The target was a DUF5659 domain-containing protein from Pseudomonadota, and the sequence below may be one domain of it.

Target sequence: MKQNICTSDIVLAATLKVQGFQLDRIEKQGNRGIFHFPDVPRSTIQDFDLGKCLVEPAEFNNAIKALTTATRRII

The site combined three elements: helical residues Lys17, Ala66, Leu67, Thr69, Ala70, Arg73 and Ile74; strand residues Asp24, Arg25 and Ile26; and the loop residues Phe21, Gln22 and Leu23. It was therefore partly greasy and partly charged, with two basic side chains, Lys17 and Arg73, on the helices.

The binder was a nanobody of 115 residues, numbered sequentially along the chain.

Starting sequence: QVQLQESGGGLVQAGGSLRLSCAASGSVSYIDLLTWYRQAPGKQREWVATMLEGMRPQYASSVEGRFTLSRDNAKNTVYLQMNSLKPEDTAVYYCNLDYNGDDYWGQGTQVTVSS

In its predicted complex, CDR1 and CDR3 of the binder faced the target's helices, while CDR2 ran along Leu23 to Ile26. Nothing here was measured: the structures were modelled, and each variant was ranked by how a structure predictor scored its interface. The parent sequence in each trial was the best design so far.

## Trial 1

The substitution was Gln58 to Phe, in CDR2. Gln58 packed against the target's Arg25 and Ile74, and its side chain hydrogen-bonded to the backbone of Ile26. The variant ranked worse than the parent sequence, which was retained. It had no dependable predicted placement, so contacts for Phe58 could not be read. Phenylalanine's side chain cannot hydrogen-bond as glutamine's does, which may explain the loss.

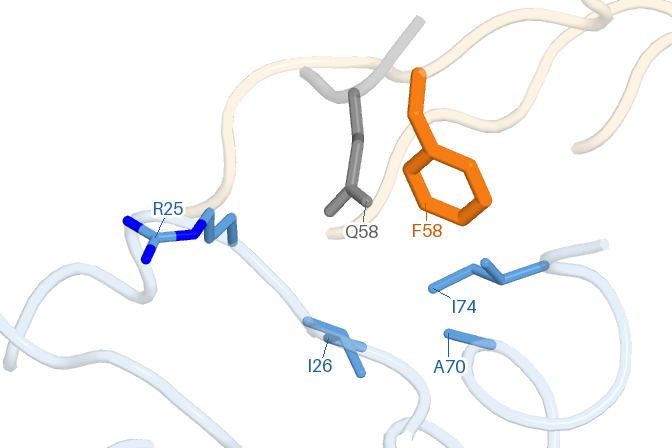
Close-up of Gln58 to Phe, with the old side chain in gray, the new one in orange and target residues Arg25, Ile26, Ala70 and Ile74 in blue. These views use one predicted model apiece and draw its polar contacts as dashes; only those that persist from model to model count as bonds in the text.

## Trial 2

Two CDR2 substitutions were made together: Arg56 to Lys and Gln58 to Asp. Arg56 packed on and formed a salt bridge with the target's Asp24, and its backbone hydrogen-bonded with that of Leu23. Gln58 had the contacts described in trial 1. By the score, the pair was inferior to the parent sequence, which stayed in place. Neither new residue could be positioned with confidence. Lysine kept the positive charge at 56, whereas aspartate was shorter than glutamine and charged, but the trial could not apportion the loss.

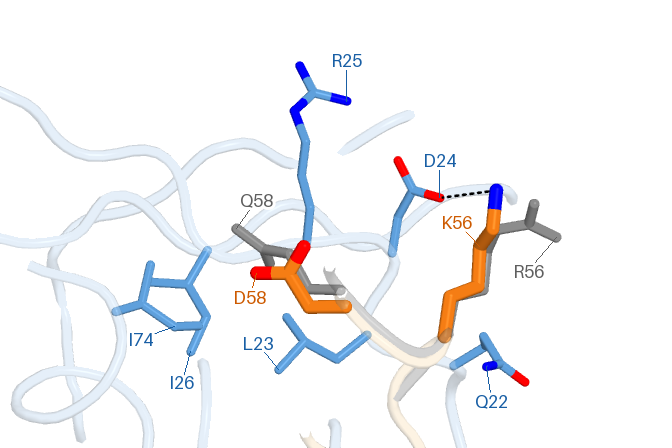
Close-up of Arg56 to Lys and Gln58 to Asp, with target residues Gln22, Leu23, Asp24, Arg25, Ile26 and Ile74.

## Trial 3

Met55 to Arg was combined with Gln58 to Met. Met55, also in CDR2, packed on the target's Leu23 and Ile26; Gln58 still bridged Arg25, Ile74 and the Ile26 backbone. This variant ranked far worse, and the parent sequence was unchanged. No trustworthy interface was predicted. Arginine would have put a charge where a greasy side chain had met greasy neighbors, a plausible cost, although the two changes were not separated.

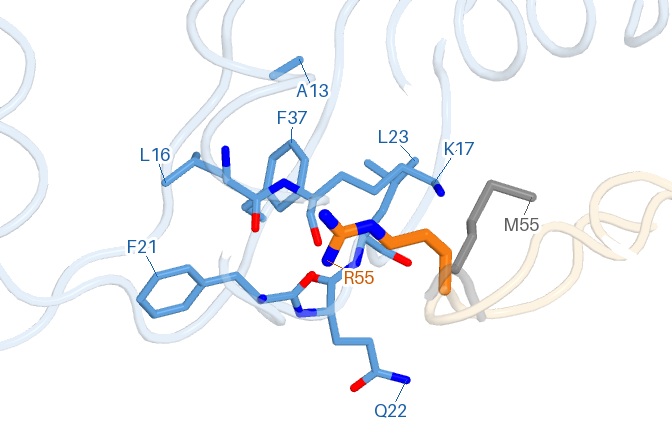
Close-up of Met55 to Arg, the variant laid onto the earlier design's pose, with target residues Ala13, Leu16, Lys17, Phe21, Gln22, Leu23 and Phe37.

## Trial 4

The substitution was Tyr30 to Gly, in CDR1. Tyr30 made no steady contact with the target. The variant ranked better than the parent sequence and replaced it, so Gly30 was carried forward. Gly30 made no steady contact either, and the contacts did not explain the gain.

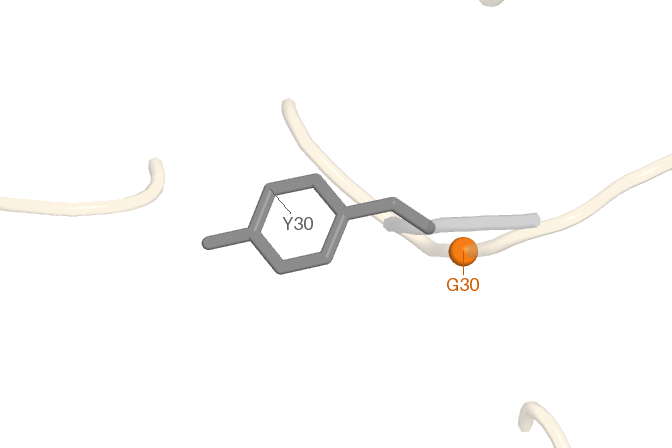
Close-up of Tyr30 to Gly, with no target residue close enough to be drawn.

## Trial 5

Leu33 to Ser was tried in CDR1. Leu33 packed on Thr69 and Ala70 of the target helix. By the score the variant was far inferior, and the parent sequence kept Leu33. The predicted complex was too uncertain to show what Ser33 touched. Serine is smaller and more polar than leucine, so lost greasy packing was a likely cause.

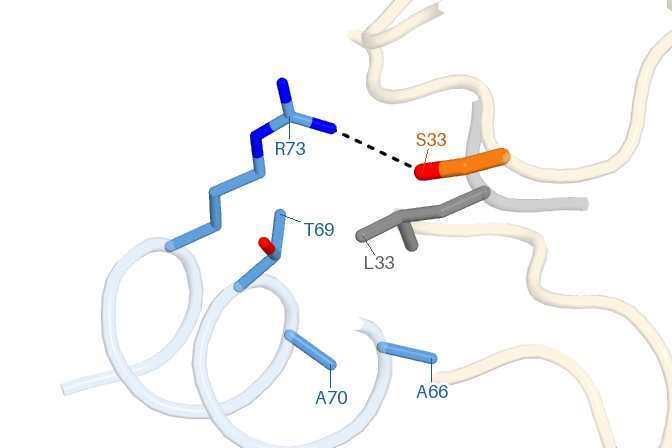
Close-up of Leu33 to Ser, with target residues Ala66, Thr69, Ala70 and Arg73.

## Trial 6

The same position was changed from Leu33 to Met, again replacing the side chain that packed on Thr69 and Ala70. The variant ranked far worse, and leucine remained. Once more, no reliable placement emerged. Methionine is also greasy and of similar size, so hydrophobicity alone did not seem to be enough; the differing shape of the side chain may have mattered.

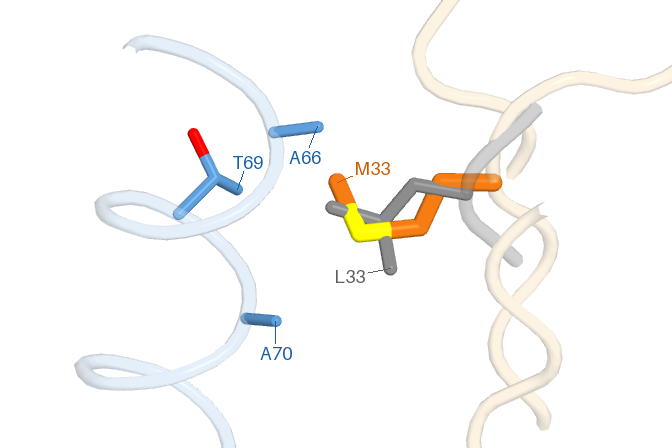
Close-up of Leu33 to Met, with target residues Ala66, Thr69 and Ala70.

## Trial 7

Asp32 to Thr, in CDR1, was paired with Glu53 to Arg, in CDR2. Asp32 only grazed the target's Lys17 and Ala66, while the backbone of Glu53 hydrogen-bonded to Lys17. The pair ranked worse, and the parent sequence stood. Thr32 had no steady contact, and Arg53 merely brushed Lys17. Together the changes removed two negative charges near a lysine and added a positive one, which may have been unfavorable; their separate effects were unknown.

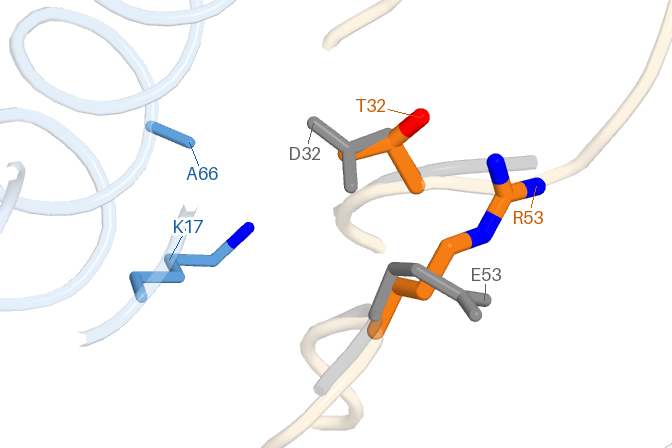
Close-up of Glu53 to Arg and Asp32 to Thr, with target residues Lys17 and Ala66.

## Trial 8

Gly54 to Pro, in CDR2, was combined with Asn96 to Lys, in CDR3. Gly54 shared a backbone-to-backbone hydrogen bond with Leu23, and Asn96 hydrogen-bonded to Arg73. The result was far inferior by the score, so neither change was kept. The predictor gave no firm position for either residue. Lys96 would have brought a positive charge toward Arg73, and proline is much less flexible than glycine; either could have contributed.

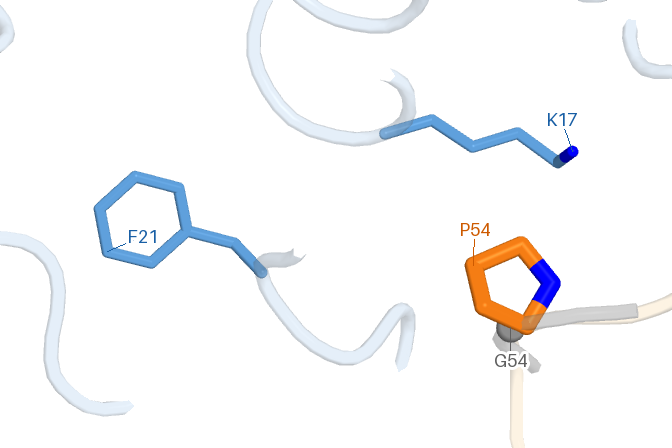
Close-up of Gly54 to Pro, the variant laid onto the earlier design's pose, with target residues Lys17 and Phe21.

## Trial 9

Glu53 to Asp was made with Met55 to Phe, both in CDR2. The backbone of Glu53 hydrogen-bonded to Lys17, and Met55 packed on Leu23 and Ile26. Compared with the parent sequence, which was retained, the variant ranked far worse. Its contacts could not be assigned with any assurance. Aspartate preserved the negative charge, while phenylalanine brought a bulkier, rigid ring, but this trial alone did not show which change did the harm.

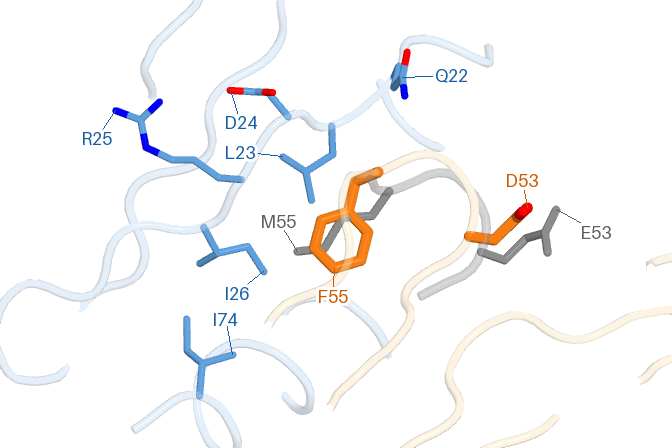
Close-up of Met55 to Phe and Glu53 to Asp, with target residues Gln22, Leu23, Asp24, Arg25, Ile26 and Ile74.

## Trial 10

Glu53 to Asp was tried again, now with Asn96 to Gln in CDR3. As before, the Glu53 backbone hydrogen-bonded to Lys17, and Asn96 hydrogen-bonded to Arg73. The pair ranked far better and became the parent sequence, carrying Asp53 and Gln96 forward with Gly30. Asp53 now only grazed Lys17. Gln96 kept the hydrogen bond to Arg73 and also packed on it, as its longer side chain might allow. Elsewhere, the binder's Asp98 exchanged a hydrogen bond to Thr69 for a salt bridge with Arg73, and Tyr37 no longer packed on Arg73. The gain belonged to the pair, as neither change was tested alone.

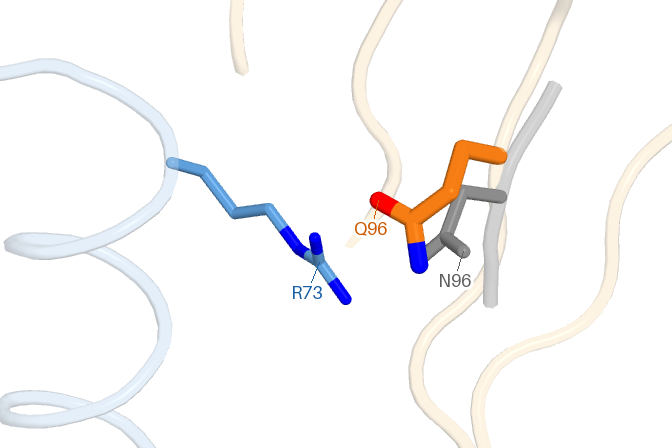
Close-up of Asn96 to Gln, with target residue Arg73.

## Trial 11

Asp53 to Pro was combined with Gln96 to Leu. Asp53 lightly touched Lys17; Gln96 packed on and hydrogen-bonded to Arg73. The variant was far inferior by the score, leaving the parent sequence as it was. No dependable pose was available. Leucine's side chain cannot hydrogen-bond to Arg73, a possible reason, but the loss of aspartate at 53 could also have counted.

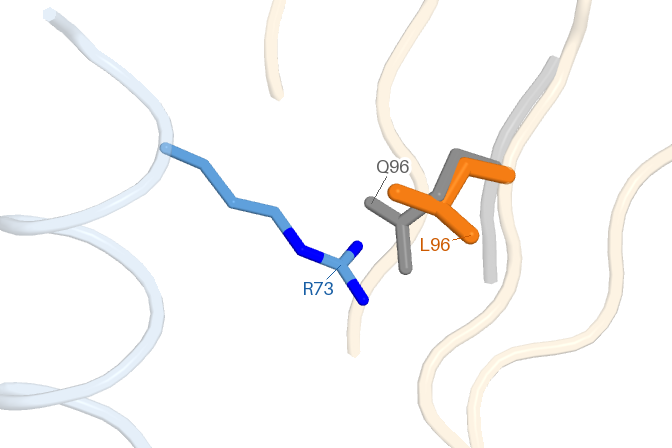
Close-up of Gln96 to Leu, with target residue Arg73.

## Trial 12

Leu33 to Ala was the third substitution at this CDR1 position, where leucine still packed on Thr69 and Ala70. It ranked far worse, and Leu33 was kept. The interface was not confidently predicted. Alanine is greasy but much smaller, so it probably could not fill the same space.

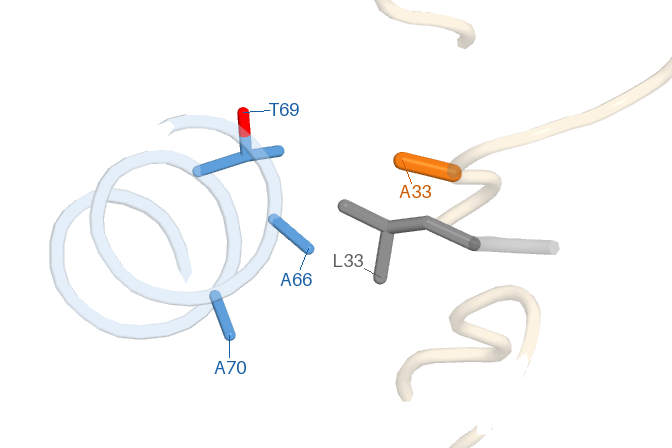
Close-up of Leu33 to Ala, with target residues Ala66, Thr69 and Ala70.

## Trial 13

Asp53 to Pro returned, this time with Asp98 to Val in CDR3. Asp53 grazed Lys17, while Asp98 packed on Thr69 and formed a salt bridge with Arg73. Again the variant ranked far worse, and the parent sequence was retained. The new residues had no secure placement. Valine has no charge to pair with Arg73, a likely contributor, though Pro53 could not be excluded.

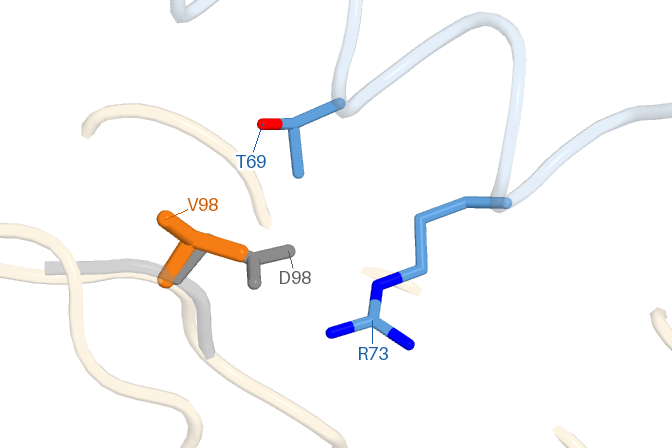
Close-up of Asp98 to Val, the variant laid onto the earlier design's pose, with target residues Thr69 and Arg73.

## Trial 14

Arg56 to Lys was tested alone. Arg56 packed on and formed a salt bridge with Asp24, besides its backbone hydrogen bond with Leu23. The variant ranked level with the parent sequence, which was not replaced. Lys56 reproduced all of those contacts, and Tyr37 gained a hydrogen bond to the backbone of Arg73. The shared positive charge probably explained the tolerance. It also made Gln58 to Asp the likelier source of the loss in trial 2, although the parent sequence had since changed.

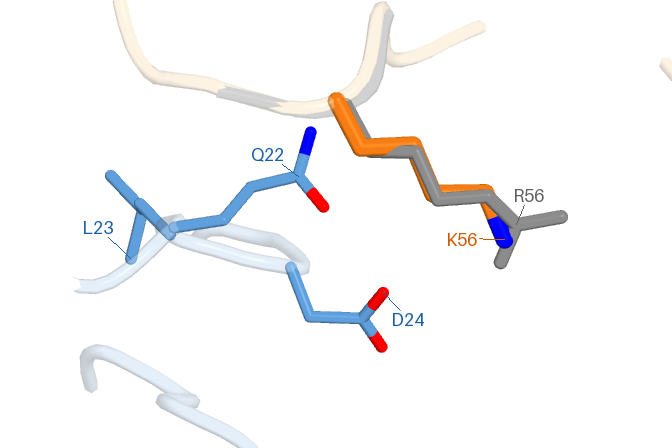
Close-up of Arg56 to Lys, with target residues Gln22, Leu23 and Asp24.

## Trial 15

Two neighbors in CDR2 were changed: Gly54 to Phe and Met55 to Tyr. Gly54 had its backbone hydrogen bond with Leu23, and Met55 packed on Leu23, Arg25 and Ile26. By the score, this was far inferior to the parent sequence, which remained. The model did not settle on a credible arrangement. Two large aromatic side chains in place of glycine and methionine may have been too bulky, but their effects were not separated.

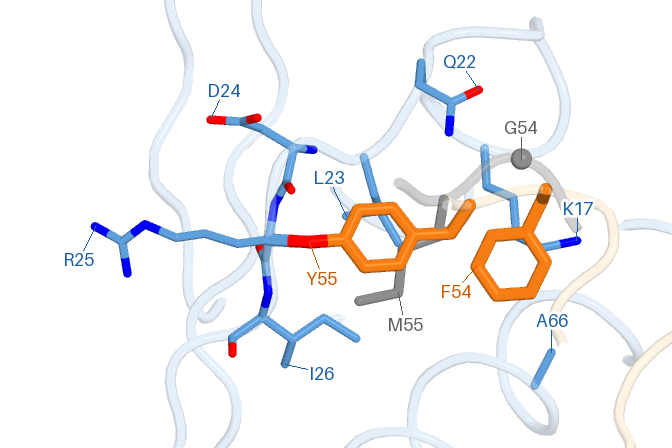
Close-up of Met55 to Tyr and Gly54 to Phe, with target residues Lys17, Gln22, Leu23, Asp24, Arg25, Ile26 and Ala66.

## Trial 16

Asp98 to Ser was made alone in CDR3, replacing the residue that packed on Thr69 and formed a salt bridge with Arg73. The variant ranked far worse, and Asp98 stayed. Ser98 still hydrogen-bonded to Arg73, but the packing and salt bridge were gone. A new salt bridge between the binder's Asp32 and Lys17 did not make up for this. The lost negative charge beside Arg73 was the likely reason.

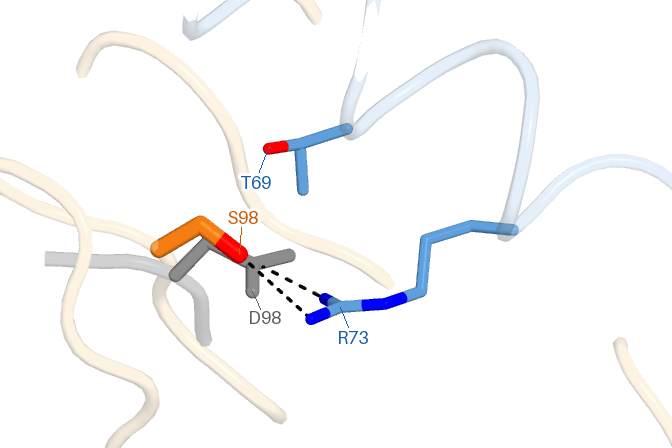
Close-up of Asp98 to Ser, with target residues Thr69 and Arg73.

## Trial 17

Leu52 to Tyr was tried in CDR2, where leucine packed on Lys17. The variant was far inferior by the score and was not adopted. Tyr52 actually touched more of the target, packing on Lys17, Leu23, Ala66 and Ala70. However, Gly54 and Arg56 both lost their backbone hydrogen bonds with Leu23, and Arg56 came close to the like-charged Arg25. The larger side chain may have displaced the loop.

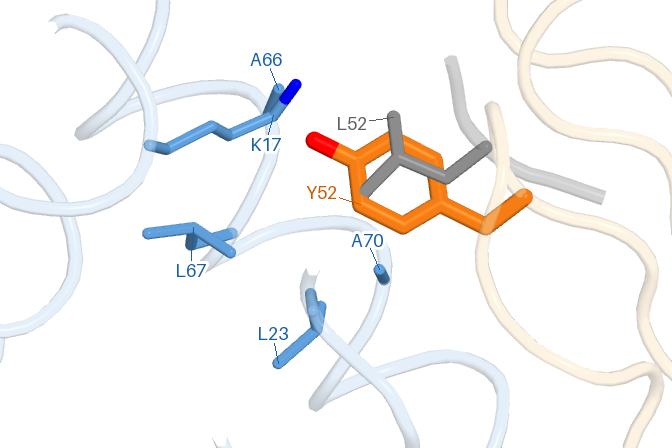
Close-up of Leu52 to Tyr, with target residues Lys17, Leu23, Ala66, Leu67 and Ala70.

## Trial 18

The substitution was Gln58 to Ser. Gln58 packed on Arg25, Ile26 and Ile74 and hydrogen-bonded through its side chain to the Ile26 backbone. The variant ranked far worse, and glutamine was kept. Ser58 packed only on Ile74. New contacts from Asp32 to Lys17 and from Tyr37 to Arg73 did not offset the loss. Serine is polar but short, and probably could not reach as glutamine did.

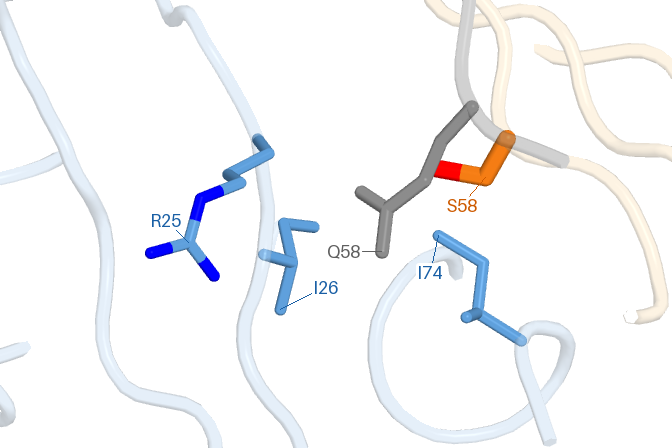
Close-up of Gln58 to Ser, with target residues Arg25, Ile26 and Ile74.

## Final design

The best design overall was the parent sequence set in trial 10, which differed from the start by Tyr30 to Gly, Glu53 to Asp and Asn96 to Gln. It ranked far better than the starting design, and its interface was predicted with moderate confidence.

Final sequence: QVQLQESGGGLVQAGGSLRLSCAASGSVSGIDLLTWYRQAPGKQREWVATMLDGMRPQYASSVEGRFTLSRDNAKNTVYLQMNSLKPEDTAVYYCQLDYNGDDYWGQGTQVTVSS

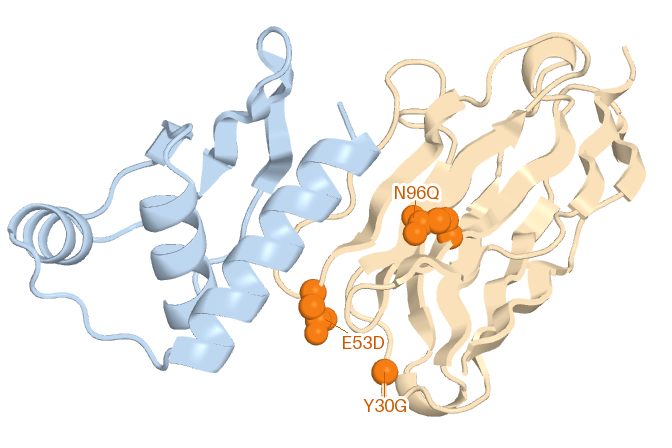
The whole final complex, with the target in pale blue, the binder in pale orange and the side chains that differ from the start as orange spheres.

## What this target wants from a binder

The predictions favored leucine at 33, against Thr69 and Ala70: serine, methionine and alanine all ranked far worse. Gln58 was similarly demanding. Its side chain combined packing with a hydrogen bond to the Ile26 backbone, and neither phenylalanine nor serine replaced it.

Around Arg73, the predictions favored a negative charge at 98, since serine alone was costly, and glutamine at 96, although its benefit was seen only alongside Asp53. Asp103 also formed a salt bridge with Arg73 but was never varied. Beside Asp24, position 56 needed a positive charge, and arginine and lysine served equally well.

Leucine suited position 52 better than the larger tyrosine. Gly54 and Met55 appeared best left alone, though every change there came with another. Near Lys17, aspartate at 53 was compatible with the best design, while arginine and proline appeared only in losing pairs. Glycine at 30 helped for reasons the contacts did not reveal.

The predictions therefore advised against shortening or reshaping Leu33, removing the charge at 98, trading Gln58 for a greasy or short side chain, and judging a substitution by its number of contacts alone, as Tyr52 showed.